# Tuning a helical minibinder against ADP-ribosylation factor

The surface covered by this binder spans a helical stretch, neighboring strands and a loop of ADP-ribosylation factor, a small eukaryotic GTPase. It mixes aromatic and aliphatic side chains with charged ones. The starting design, a minibinder of 64 residues, met it with two helices and their connecting loop.

Target sequence: MGMTFSSLFANLFGKKEMRILMVGLDAAGKTTILYKLKLGEIVTTIPTIGFNVETVEYKNINFTVWDVGGQDKIRPLWRHYFQNTQGIIFVIDSNDRERVNEARDELAQLLNEDDLRDSILLVLANKQDLPNAMDSAEITDKLGLRSMRNRDWYIQSTCATSGEGLYEGLDWLSNNMKRRA

Starting binder sequence: SILERRLRRLERKEDRLIAKMDSILTSMRRNGFKDKKLKRRLRRALISLEIVFEKIKRVERMLQ

Predicted structure:
């Protein structure tokens, strides 16, 4: 495939500001994915207490990335990033069975936010290259995605270090965000 | 105790820093998060808050 990741989002370009949130537990691979997109300079807020926000702006689209979990006192600050959000990318470490229920709880809490109720959900089941990783069907079950109502969702197996699967997931995201915009 | 008073002072500073960050983020949201001066102010507030969090953890260990 000769297409770049930036070309996938061309159908969303315009004057209306759009935000894609990429979230997940620490160490799920979110920063690696953001670097693989090669959309521009990543601006990092200095890593702290679970409010590590990384952003890339490309035309009218803002990718905003942070770890879910962490200190309860700062969770209300996340709401500043929810407005104009049309897409949520939830990155999960497919090999981390010990924290999958924590990831499910964080995802459920995020999806209950009123400002995010119209967003579509892409789950990236990352680190699928590892031999003991949960497959996408198991992750779908453990995250409770099949019971989800009134939200478009898609799950895509990925290996962020190689880039495998990222194009397919982001293609779904861009196409489904256009229908809602 | 002296440690309990220090903890309360640190917790008040924590609250002030969180409120400051909330105000900065409110201003940034109006501009699509593009204002470089506000980004710098947010970064400085985050550094200060991290320092306060570590001090609180230290005092809490001393009170155990």
């Amino acid at each position: 495939m000769g297409m770049t990741f930036s070309s996938l989002f061309a159908n969303l370009f315009g004057k209306k500001e759009m935000r894609i949130l990429m979230v997940g537990l620490d160490a799920a691979g979110k920063t690696t994915i953001l670097y693989k997109l090669k959309l521009g300079e990543i601006v990092t807020t200095i890593p702290t207490i679970g409010f590590n926000v990384e952003t890339v702006e490309y035309k009218n689209i803002n990718f905003t990335v942070w770890d879910v979990g962490g200190q309860d006192k700062i969770r209300p600050l996340w709401r500043h990033y929810f407005q104009n959000t049309q897409g949520i990318i939830f990155v999960i470490d497919s090999n981390d069975r010990e924290r999958v229920n924590e990831a499910r709880d964080e995802l459920a809490q995020l999806l209950n936010e009123d400002d995010l109720r119209d967003s579509i959900l892409l789950v990236l089941a990352n680190k699928q290259d590892l031999p003991n990783a949960m497959d996408s069907a198991e992750i779908t079950d453990k995250l409770g995605l099949r019971s989800m109502r009134n939200r478009d969702w898609y799950i895509q197996s990925t290996c962020a270090t190689s880039g495998e699967g990222l194009y397919e997931g982001l293609d779904w995201l861009s196409n489904n965000m256009k229908r809602r915009a | 105790s002296i440690l309990e008073r220090r903890l309360r002072r640190l917790e008040r500073k924590e609250d002030r820093l969180i409120a400051k960050m909330d105000s900065i983020l409110t201003s940034m949201r109006r501009n699509g998060f593009k204002d470089k001066k506000l980004k710098r102010r947010l970064r400085r507030a985050l550094i200060s808050l991290e320092i306060v969090f570590e001090k609180i953890k230290r005092v809490e260990r001393m009170l155990q």

All structures and effects on binding here were computed, not measured, with each outcome reflecting how a structure prediction model rated the interface.

The binder's first helix lay along target Lys73, Leu77, His80 and Tyr81, while its second followed the target from Thr45 to Ile49. Both reached target Phe51. A script chose the mutations, making each candidate from the best design so far. Mutated residues always belong to the binder.

## 1. Glu50→Asn + Phe53→Met

In the second helix, Glu50 rested against target Thr48, and Phe53 against target Ile49 and Gln71. The candidate scored about level with the start and was not kept. Asn50 still met target Thr48, while Met53 retained target Gln71 but left Ile49.

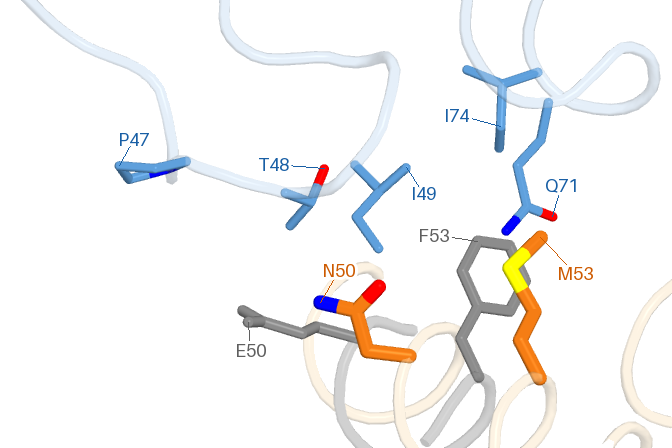
Glu50→Asn + Phe53→Met near target Thr48, Ile49 and Gln71, with old side chains in gray, new ones in orange and target residues in blue. Here and below, any dashes link polar atoms that lie close in one sampled model; a bond that most other predictions lack is treated as absent in the text.

## 2. Glu14→Tyr + Leu25→Tyr

In the first helix, Glu14 formed a salt bridge with target Lys73, and Leu25 sat among target Phe51, Leu77, His80 and Tyr81. The pair was computed to be strongly unfavorable. The binder could no longer be placed reliably, perhaps because a charge pair was removed, or because tyrosine crowded the leucine's site.

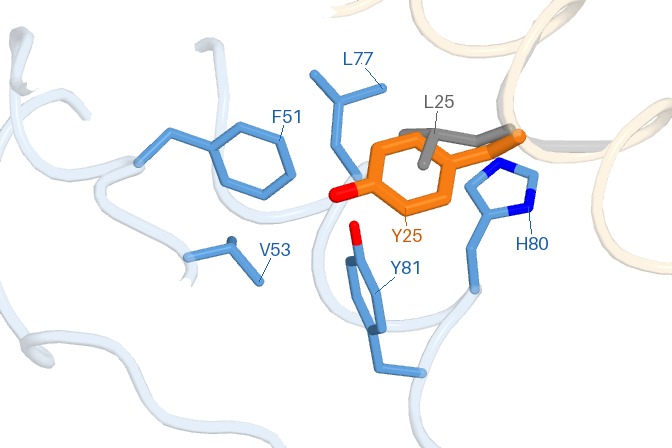
Leu25→Tyr, overlaid on the earlier design's pose, with target Phe51, Leu77, His80 and Tyr81.

## 3. Asp22→Gly + Phe33→Tyr

Asp22, in the first helix, touched target Leu77 and hydrogen-bonded to His80. The loop's Phe33 contacted target Arg19, His80 and Tyr81. By the score, this candidate was far inferior, and its pose was uncertain. Glycine removes the side-chain hydrogen bond and tends to loosen helices, though the added tyrosine hydroxyl may also have mattered.

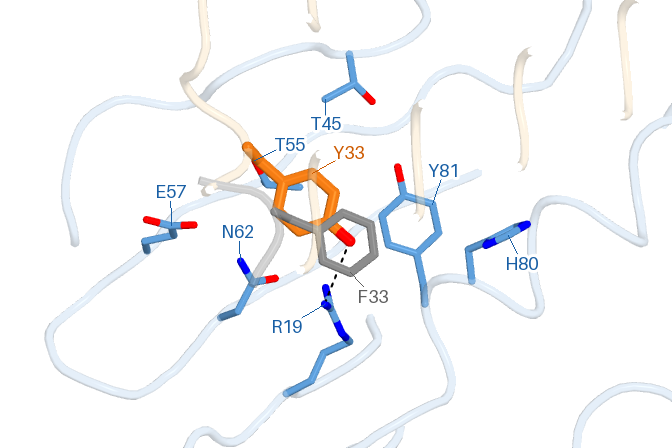
Phe33→Tyr with target Arg19, His80 and Tyr81.

## 4. Ile18→Phe + Met21→Leu

Along the first helix, Ile18 leaned on target Lys73, and Met21 on target Phe51 and Leu77. The mutations were computed to be unfavorable, and no dependable pose emerged. Both positions stayed hydrophobic, suggesting that shape mattered at one or both.

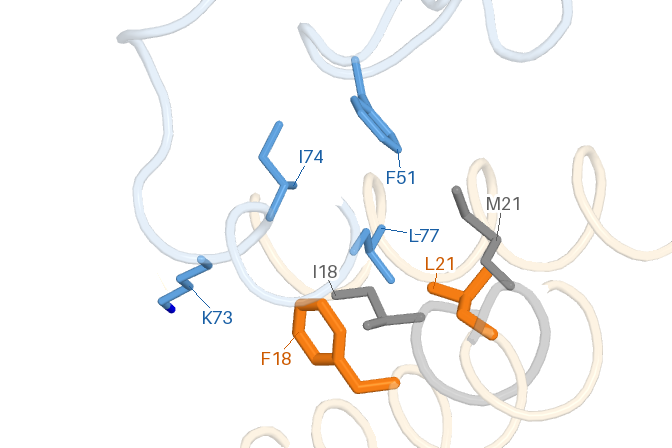
Ile18→Phe + Met21→Leu with target Phe51, Lys73, Ile74 and Leu77.

## 5. Glu50→Asn

Glu50, next to target Thr48, was now mutated alone. The score was essentially unchanged, so the starting design stayed. Asn50 only grazed target Ile49, which suggests that the glutamate's contact had contributed little.

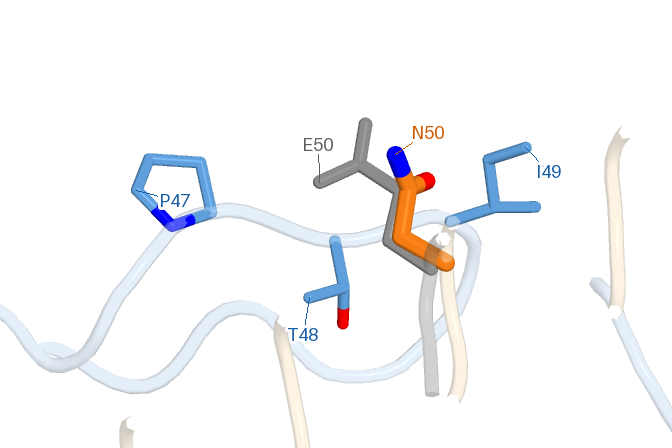
Glu50→Asn beside target Pro47, Thr48 and Ile49.

## 6. Asp22→Leu + Lys34→His

Asp22 contacted target Leu77 and His80, while Lys34 in the loop lay against target Glu57. This pair proved far inferior by the score and gave no trustworthy placement. Leucine suits helices but, like glycine, lacks a side chain that can hydrogen-bond to target His80. That loss could explain both results at position 22, although neither mutation was tested alone.

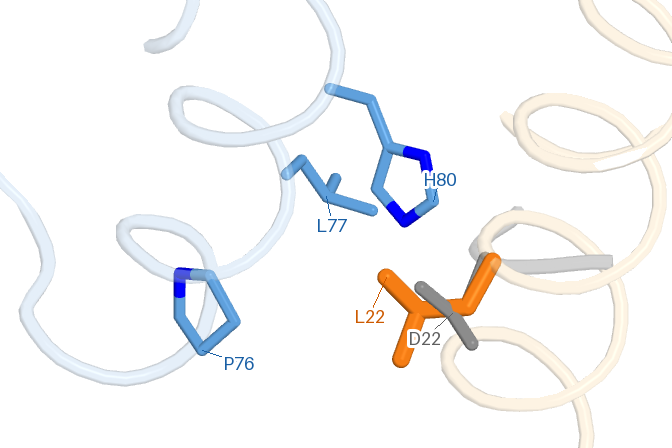
Asp22→Leu with target Pro76, Leu77 and His80.

## 7. Arg29→Glu + Leu46→Lys

Arg29, late in the first helix, hydrogen-bonded to target His80. Leu46, in the second, touched target Thr45 and Phe51. The candidate was superior by the score and became the best design so far.

Glu29 preserved the bond to target His80, and Lys46 stayed against target Phe51. Binder Ile18 gained target Leu77, while binder Glu14 and Phe33 lost packing against target Lys73 and His80, respectively. Lysine can offer an aromatic ring its hydrocarbon stem while leaving its charged tip free, and later models paired that tip with target Glu54. This may have helped, but the two mutations were never separated.

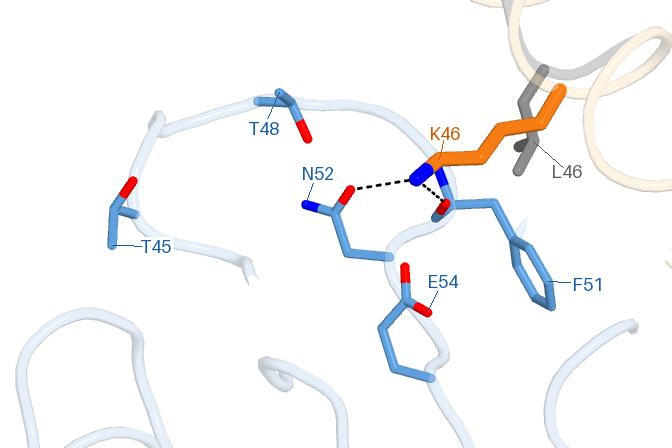
Leu46→Lys with target Thr45, Phe51 and Glu54.

## 8. Glu29→Leu + Phe53→Tyr

Glu29 hydrogen-bonded to target His80, and Phe53 rested on target Ile49. Replacing them was computed to be unfavorable. Leu29 touched target His80 without the bond, while Tyr53 reached target Ile49 and Gln71. Since arginine and glutamate had both supplied that bond, its loss is a plausible cause, though tyrosine may share responsibility.

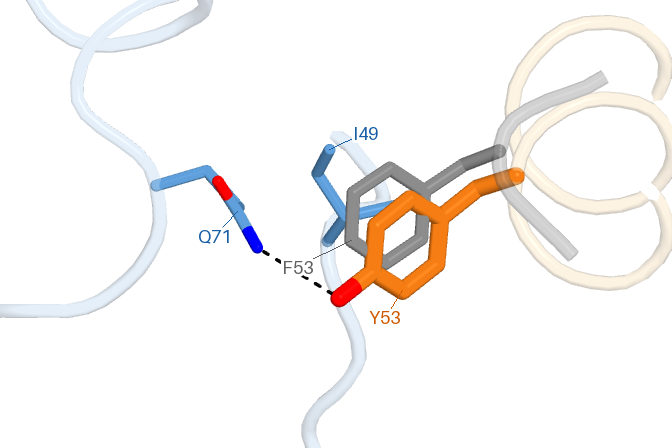
Phe53→Tyr with target Ile49 and Gln71.

## 9. Phe53→Met

Phe53, still against target Ile49, was the only residue changed. The mutation was computed to be favorable and was carried forward. Met53 merely brushed target Gly50 and Ile74, so the contacts do not explain the gain. The same mutation had made no difference alongside Asn50 in candidate 1, suggesting that its value depended on the surrounding sequence.

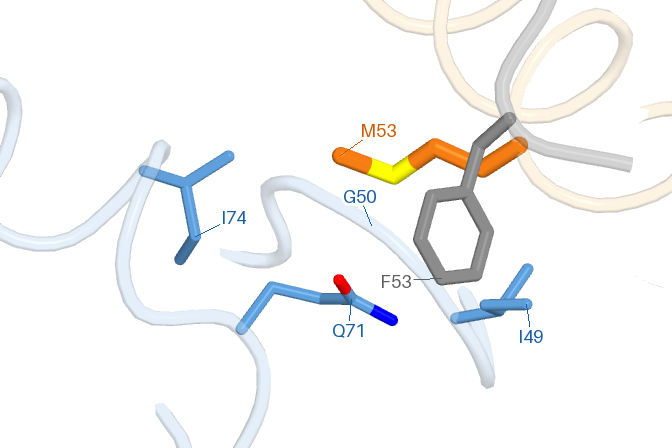
Phe53→Met with target Ile49, Gly50, Gln71 and Ile74.

## 10. Asp15→Phe + Glu54→Asp

Asp15 in the first helix formed a salt bridge with target Lys73, and the binder's Glu54 in the second lightly touched target Ile49. The result was far inferior by the score. Neither new residue held a steady target contact. Binder Asp22 also lost target Leu77, and binder Lys46 lost its salt bridge to the target's Glu54. Removing the charge at position 15 may have unsettled the wider interface, but shortening residue 54 could have contributed.

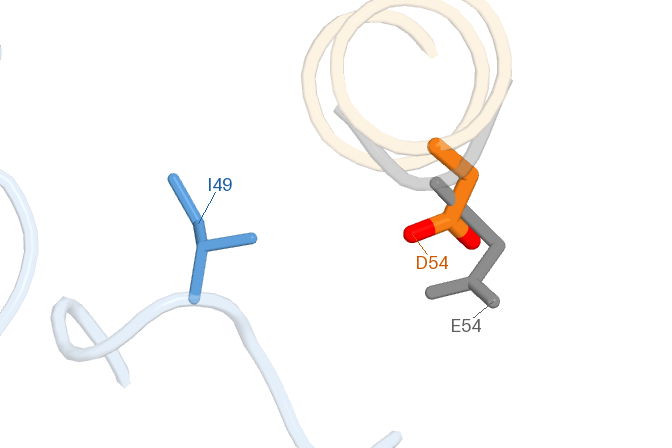
Binder Glu54→Asp beside target Ile49.

## 11. Lys34→Tyr

In the best design so far, the loop's Lys34 only skimmed target Glu17 and Lys59. Tyrosine was computed to be about neutral and was not adopted. It settled against target Glu57, hinting that this position tolerates quite different side chains.

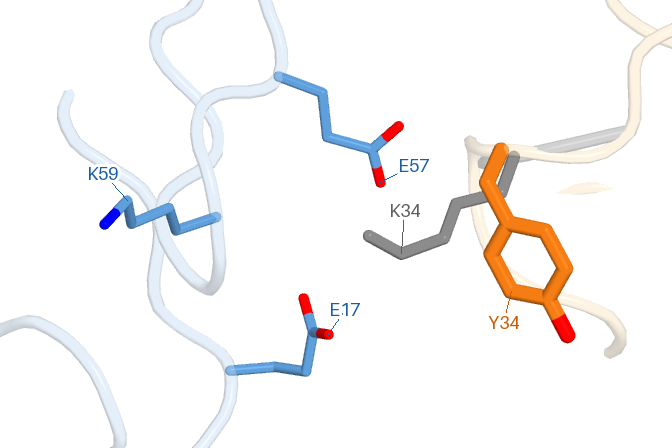
Lys34→Tyr with target Glu17, Glu57 and Lys59.

## 12. Ile18→Glu

Ile18 was nestled against target Lys73 and Leu77. This single mutation was computed to be strongly unfavorable, leaving the binder without a reliable pose. Although glutamate might have paired with the lysine, the site probably needed nonpolar packing against the leucine and the lysine's stem.

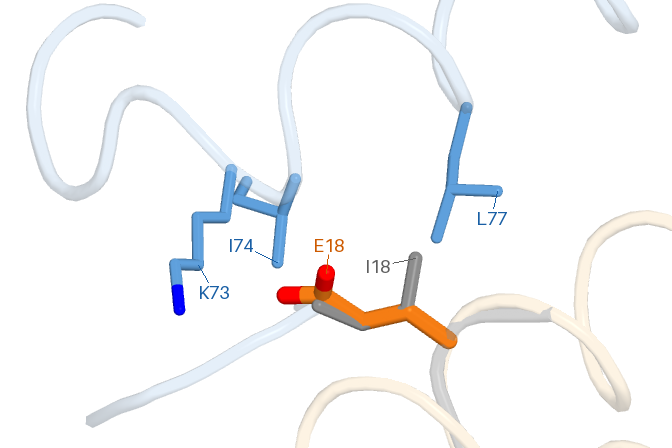
Ile18→Glu, overlaid on the earlier design's pose, with target Lys73, Ile74 and Leu77.

## 13. Lys39→His

Lys39, early in the second helix, made a salt bridge with target Glu57. The candidate was inferior by the score. His39 contacted target Pro47 instead. Shorter and mostly uncharged, histidine likely could not make up for the lost charge pair.

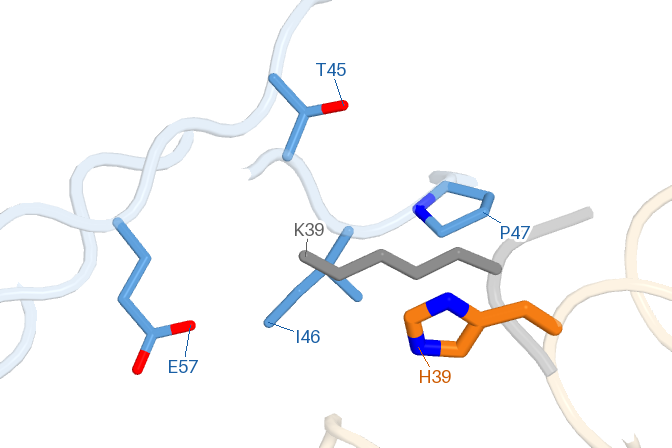
Lys39→His with target Pro47 and Glu57.

## 14. Glu14→Asp

Glu14 both lay against target Lys73 and formed a salt bridge with it. The score barely moved, and glutamate was retained. Asp14 kept the bridge without the packing, while binder Met53 picked up target Gln71. Charge seemed to matter more than length here.

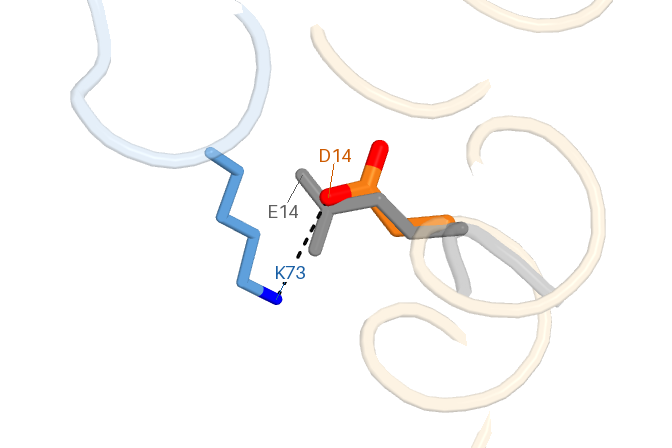
Glu14→Asp beside target Lys73.

## 15. Leu25→Asp

Leu25 was tucked against target Leu77, His80 and Tyr81. By the score, aspartate was far inferior, and the complex could not be modelled with confidence. Burying a charge among these side chains is probably costly. Together with candidate 2, this suggests a preference for a nonpolar residue of moderate size.

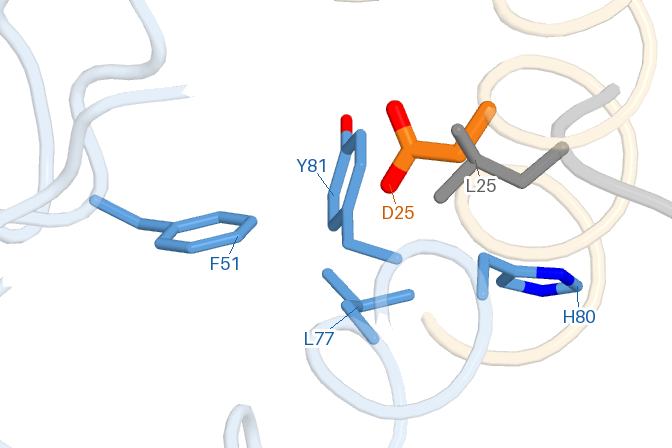
Leu25→Asp, overlaid on the earlier design's pose, with target Phe51, Leu77, His80 and Tyr81.

## 16. Met21→Ile + Glu50→Arg

Met21 touched target Phe51 and Leu77, and Glu50 now lay on target Ile49. The pair was computed to be favorable, and both mutations were kept. Ile21 held the same partners, Arg50 shifted to target Pro47, and binder Leu25 lost contact with target Leu77. A more rigid hydrophobe at 21 or a longer reach at 50 might explain the gain, but neither was isolated.

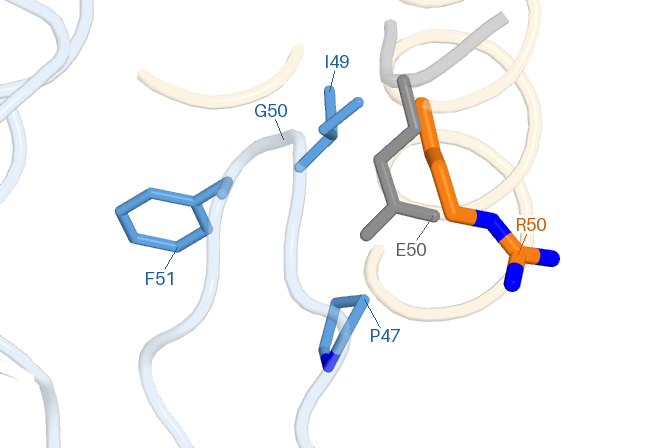
Glu50→Arg with target Pro47, Ile49, Gly50 and Phe51.

## 17. Lys36→Glu + Arg50→Asn

In the second helix, Lys36 had no persistent target partner, and Arg50 rested on target Pro47. The candidate scored on a par with the best design so far and did not replace it. Glu36 found no steady partner either. Asn50 touched target Gly50 and hydrogen-bonded to target Asn52 and the Phe51 backbone, while binder Met53 traded target Ile49 for Ile74. New hydrogen bonds may bring little when they only replace bonds to water.

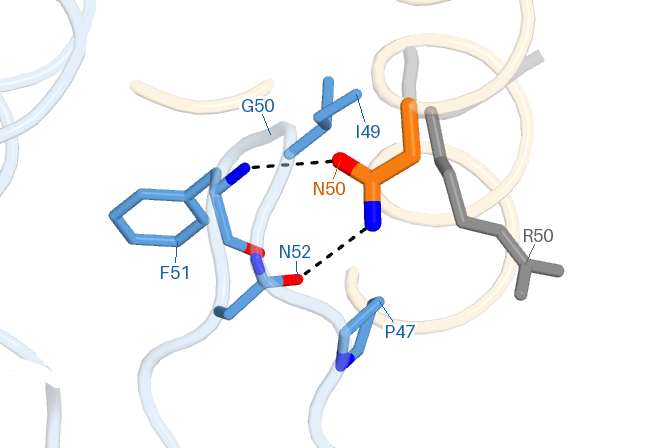
Arg50→Asn with target Pro47, Gly50, Phe51 and Asn52.

## The resulting design

The overall best was candidate 16, carrying Met21→Ile + Arg29→Glu + Leu46→Lys + Glu50→Arg + Phe53→Met. It was far superior to the start by the score, and its interface was predicted with confidence.

Final binder sequence: SILERRLRRLERKEDRLIAKIDSILTSMERNGFKDKKLKRRLRRAKISLRIVMEKIKRVERMLQ

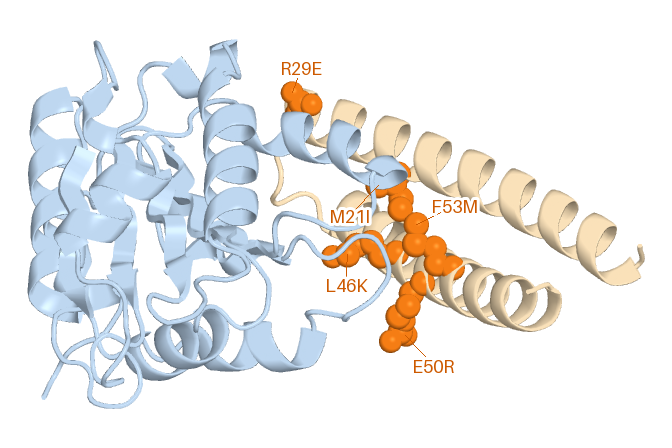
The whole final complex, with the target in pale blue, the binder in pale orange and side chains that differ from the start as orange spheres.

## What this target wants from a binder

The predictions favored an aliphatic stripe of binder Ile18, Ile21 and Leu25 across target Phe51, Leu77, His80 and Tyr81. Around it they favored polar partners: acids at binder positions 14 and 15 for target Lys73, and hydrogen-bonding side chains at 22 and 29 for target His80. The binder's Phe33 remained against target Tyr81.

On the second helix, they favored Lys39 for target Glu57 and, in the later sequence context, Met53 near target Ile49. Binder Lys46 combined packing on target Phe51 with a salt bridge to target Glu54 and a hydrogen bond to the backbone of target Val53. Binder positions 34, 36 and 50 appeared more permissive.

The clearest things to avoid, by these predictions, were acids at binder positions 18 and 25 and histidine in place of Lys39. Paired mutations also argued, less directly, against aromatic residues at 14, 15, 18 and 25, and against giving up the hydrogen bonds to target His80.